# Editing an antibody against a Streptomyces I36 protein

The target is a Streptomyces protein from peptidase inhibitor family I36. The site spans several strands, neighbouring loops and a little helix, and mixes charged side chains with aromatic ones.

Target sequence: MAATGLVALSAGPAAADGCSGWRCEWTFYNNRIEVDNGPNQAGNQSWVWVYDGNADGSAIGAYIQWKSSLTYSDQIDDNGSGNSGKAVTHTEDVLRVKFCFYENGVRVDCEDGPWRYAS

Starting antibody Fv: VH: EVQLVESGGGLVQPGGSLRLSCAASGFTFSDYEMNWVRQAPGKGLEWVGEINIEAKFGTTHYAESVKGRFTISRDDSKNSLYLQMNSLKTEDTAVYYCARRAFGGGDYSSFDHGLDPWGQGTTVTVSS VL: DIVMTQTPLSLSVTPGQPASISCKSSQSLGLSNVENALNWVLQKPGQSPQRLIYEASKRASGVPDRFSGSGSGTDFTLKISRVEAEDVGVYYCMQGRSPATFGQGTKLEIK

Residues are numbered sequentially along each chain, without an antibody numbering scheme. Every structure and binding effect here is computed, and none has been measured. Each design is made from, and compared with, the best so far, called the incumbent.

## Design 1

Q: Heavy-chain F57 rests against target W47, A87, V88 and T89, and heavy-chain T59 hydrogen-bonds to target W47. What do F57→Y and T59→I do together?

A: Predicted binding is far weaker, and the antibody cannot be placed reliably. The added hydroxyl at 57, the lost one at 59, or both may be responsible.

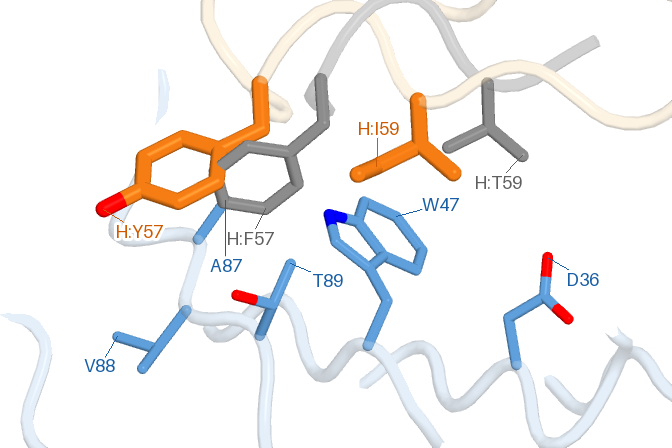
Heavy-chain F57→Y and T59→I near target D36, W47, A87, V88 and T89, with old side chains gray, new ones orange and target residues blue. Throughout, dashed lines are the polar contacts of just the one model drawn; the description keeps to bonds found in a majority of the models.

## Design 2

Q: Heavy-chain E33 forms a salt bridge with target R23. How does E33→H fare?

A: It is expected to be a much weaker binder, with no dependable binding geometry. Histidine is mostly neutral, so it probably cannot replace a carboxylate as the arginine's partner.

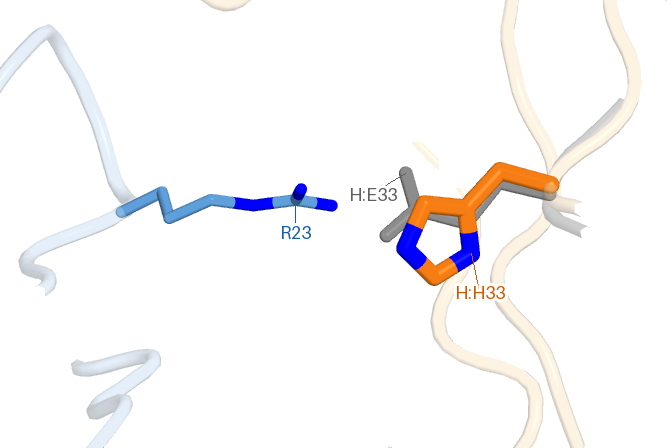
Heavy-chain E33→H, overlaid on the earlier pose beside target R23.

## Design 3

Q: Heavy-chain F57 covers the patch around target W47, and heavy-chain R101 sits near the similarly charged target R23. Light-chain R97 salt-bridges target E25, hydrogen-bonds to the G18 backbone and touches S20. What follows from heavy-chain F57→I and R101→E with light-chain R97→S?

A: Predicted affinity is about the same, so the incumbent stays. In a shifted pose, I57 keeps the patch except target T89, E101 has no steady partner, and S97 retains only target S20. Relief of charge repulsion may offset the lost contacts.

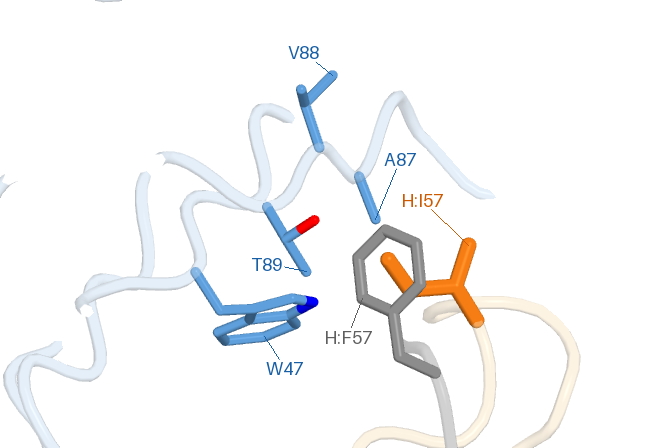
Heavy-chain F57→I beside target W47, A87, V88 and T89.

## Design 4

Q: Heavy-chain E50 hydrogen-bonds to target W22 and salt-bridges R23. Light-chain L31 leans on target A16, while light-chain N33 grazes target A14. What about heavy-chain E50→F with light-chain L31→Y and N33→W?

A: The modelled interface deteriorates sharply, leaving no trustworthy pose. Losing the acid beside target R23 is a plausible cause, though the bulkier light-chain residues could contribute.

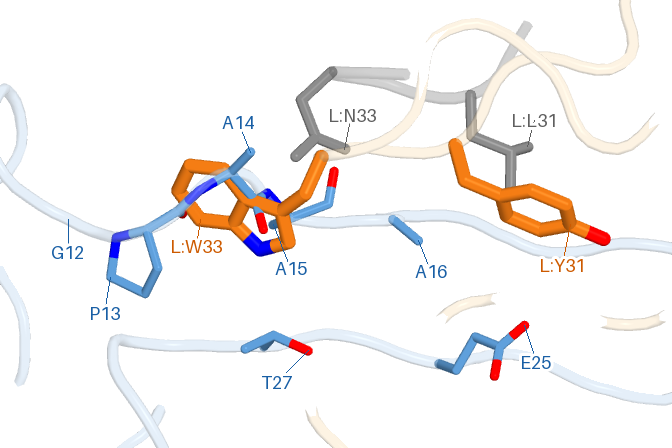
Light-chain L31→Y and N33→W, overlaid on the earlier pose near target A14, A15, A16 and E25.

## Design 5

Q: Heavy-chain H113, in CDR-H3, hydrogen-bonds to target E25. What does H113→Y do?

A: The edit is expected to reduce affinity, and the new contacts are uncertain. Tyrosine can also donate a hydrogen bond, but it may be too long to preserve this one.

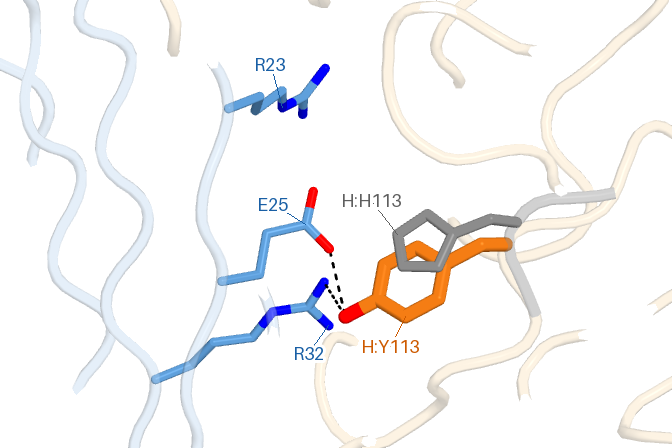
Heavy-chain H113→Y beside target R23, E25 and R32.

## Design 6

Q: Light-chain R97, in CDR-L3, engages target G18, S20 and E25. What happens with R97→S alone?

A: Predicted affinity is far lower, and no reliable pose emerges. Serine lacks arginine's reach and charge, which likely matters here. Design 3 tolerates the same edit, suggesting that its heavy-chain edits or shifted pose compensate.

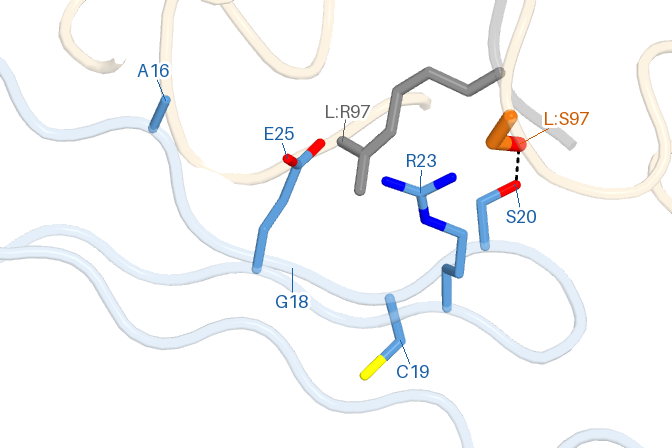
Light-chain R97→S near target G18, S20, R23 and E25.

## Design 7

Q: Heavy-chain F111 lies against target A16 and R32, light-chain L31 touches target A16, and light-chain S98 contacts and hydrogen-bonds to target W22. How does heavy-chain F111→M fare with light-chain L31→N and S98→N?

A: The modelled interface improves, and all three edits enter the new incumbent. M111 keeps target A16 and R32 and adds E25, while N31 has no steady contact. N98 stays against target W22 and makes backbone hydrogen bonds with S20 and G21. Methionine's flexibility or these loop bonds may explain the gain, but the edits are not separated.

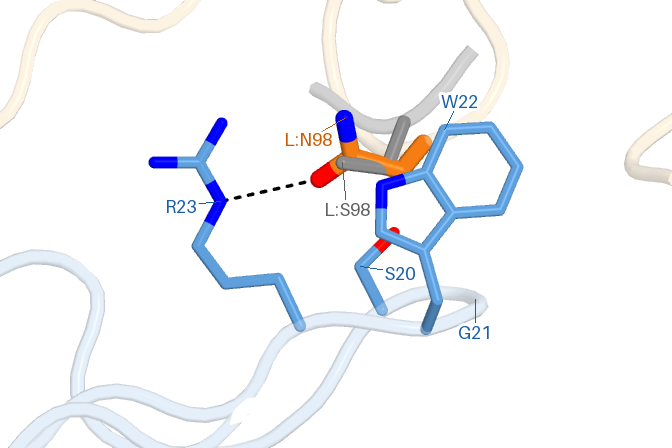
Light-chain S98→N beside target S20, G21, W22 and R23.

## Design 8

Q: Heavy-chain E33 pairs with target R23, and heavy-chain F57 sits on target W47 and A87 through T89. What comes of E33→S with F57→Y?

A: This is expected to be a far weaker binder than the incumbent, and its placement is unresolved. Loss of the salt bridge would fit design 2, although the tyrosine may share the blame.

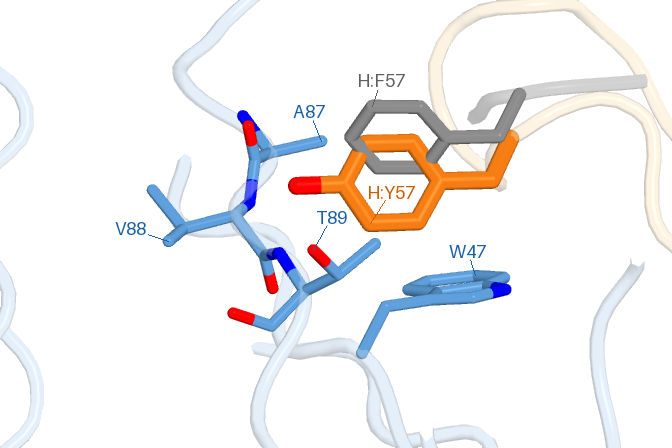
Heavy-chain F57→Y, overlaid on the earlier pose beside target W47, A87, V88 and T89.

## Design 9

Q: What if heavy-chain E33, the CDR-H1 partner of target R23, turns aromatic through E33→Y?

A: Predicted binding is much weaker, with no settled pose. Every replacement tried here removes the negative charge and appears in a much poorer design, suggesting that target R23 needs an acid at this position.

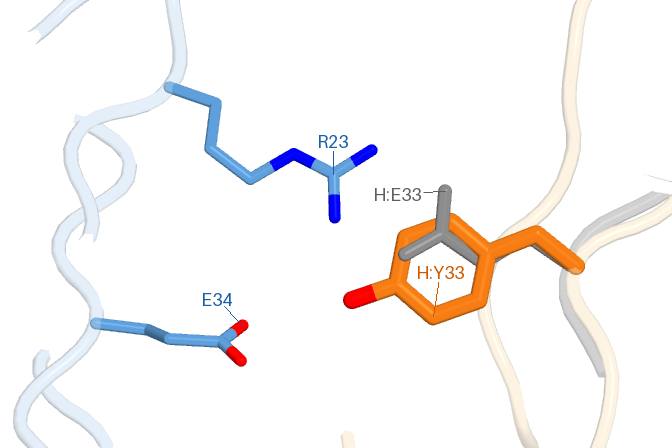
Heavy-chain E33→Y, overlaid on the earlier pose near target R23 and E34.

## Design 10

Q: Light-chain N98 makes backbone hydrogen bonds with target S20 and G21 and rests on W22. What does N98→A do?

A: Predicted affinity is higher, making this the incumbent. A98 gives up the bond to target S20 but keeps the G21 bond and W22 contact. The pose shifts, bringing heavy-chain H113 against target R23. The G21 bond joins two backbones and needs no particular side chain, so alanine may allow better seating at little cost.

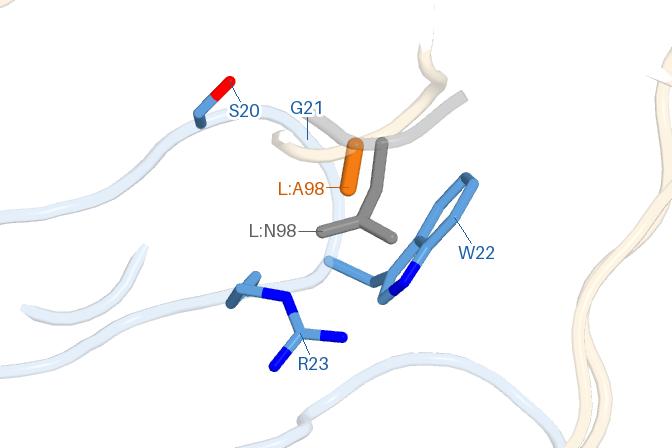
Light-chain N98→A beside target S20, G21, W22 and R23.

## Design 11

Q: Light-chain N31 now touches target A16, and light-chain A98 meets target G21 and W22. What is the effect of N31→L with A98→Y?

A: The pair is expected to enhance affinity, and both edits carry forward. The restored L31 has no steady target contact. Y98 keeps the bond to target G21, adds a backbone bond to S20, nestles against S20, W22, R23 and E25, and hydrogen-bonds to R23 and E25.

Elsewhere, heavy-chain H61 gains contact with target G38 and P39, while heavy-chain R101 and H113 no longer sit close to target R23. Tyrosine's ring and hydroxyl suit this mixed aromatic and charged surface, which may explain the gain, though the edit is not tested alone.

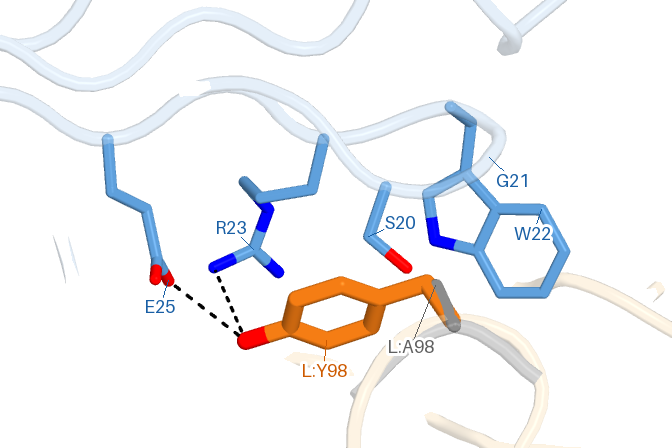
Light-chain A98→Y among target S20, G21, W22, R23 and E25.

## Design 12

Q: Heavy-chain F57 still covers target W47 and A87 through T89, and heavy-chain M111 contacts target A16. How do F57→Y and M111→Q fare?

A: Predicted binding is weaker. Y57 hydrogen-bonds to the target A87 backbone but leaves W47, and Q111 only brushes target A16 and R32. Light-chain R97 also loses its salt bridge to target E25. Both edits add polarity where nonpolar packing may serve better.

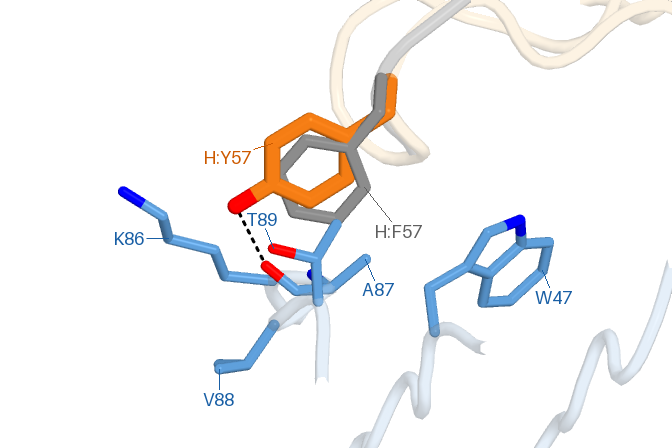
Heavy-chain F57→Y near target W47 and K86 through T89.

## Design 13

Q: Light-chain V34, in CDR-L1, has no consistent contact with the target. What does V34→G do?

A: Predicted affinity is essentially unchanged, and the incumbent stays. Glycine makes no steady contact either, which probably explains the tolerance. Small changes elsewhere may cancel: heavy-chain H61 and Y108 gain hydrogen bonds to target W22 and R32 respectively, while light-chain R97 and Y98 lose their polar links to target E25.

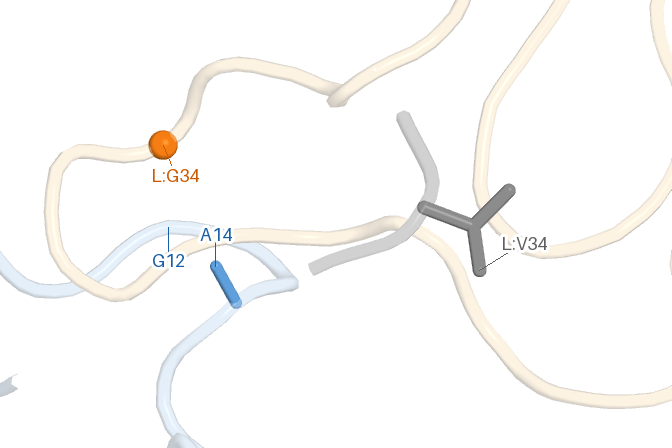
Light-chain V34→G near target G12 and A14, with the old binder overlaid on the new pose.

## Design 14

Q: Heavy-chain K56, in CDR-H2, salt-bridges target E34 and lies along target W47 and W49. What happens with K56→Y?

A: The modelled interface deteriorates greatly, and the binding mode becomes uncertain. Lysine offers a charged tip for the acid and a slim hydrocarbon stem for the tryptophans, a combination tyrosine probably cannot mimic.

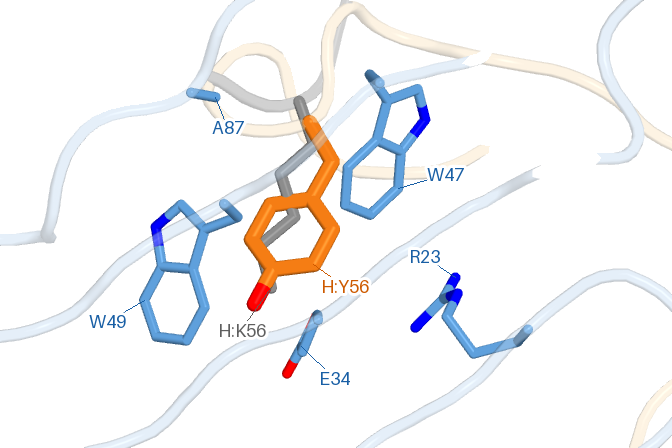
Heavy-chain K56→Y, overlaid on the earlier pose near target E34, W47 and W49.

## What this target wants

Design 11 is the best of the series and is expected to be a far stronger binder than the start. It differs only by heavy-chain F111→M and light-chain S98→Y.

Final sequence: VH: EVQLVESGGGLVQPGGSLRLSCAASGFTFSDYEMNWVRQAPGKGLEWVGEINIEAKFGTTHYAESVKGRFTISRDDSKNSLYLQMNSLKTEDTAVYYCARRAFGGGDYSSMDHGLDPWGQGTTVTVSS VL: DIVMTQTPLSLSVTPGQPASISCKSSQSLGLSNVENALNWVLQKPGQSPQRLIYEASKRASGVPDRFSGSGSGTDFTLKISRVEAEDVGVYYCMQGRYPATFGQGTKLEIK

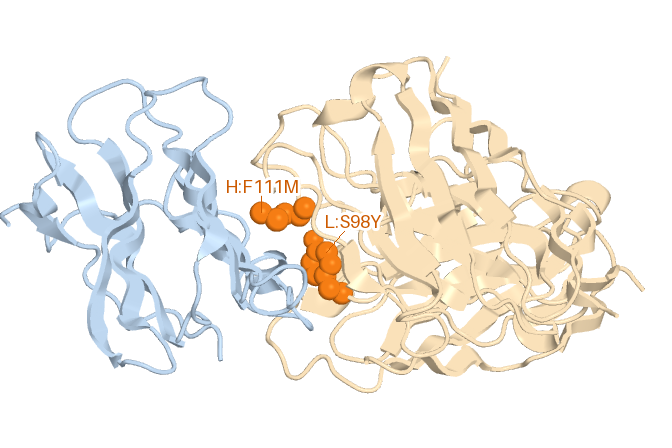
The final complex, with the target pale blue, the binder pale orange and side chains that differ from the start as orange spheres.

The predictions favor complementary charges: an acid at heavy-chain 33 for target R23, lysine at heavy-chain 56 for target E34, and arginine at light-chain 97 for target E25 and the G18 loop. Heavy-chain E50 and H113 supply hydrogen bonds to target W22 and E25 respectively.

For packing, the best-ranked combination has phenylalanine at heavy-chain 57 on target W47, methionine at heavy-chain 111 on target A16, and tyrosine at light-chain 98 between the target's W22 loop and its R23 and E25. These choices rest on combined edits, so their individual contributions are less certain.

The predictions disfavor aromatic replacements at heavy-chain 33, 56 and 113, and shortening light-chain R97 to serine on its own. Tyrosine at heavy-chain 57 also looks risky, since every design carrying it has weaker predicted binding, although it always comes with another edit.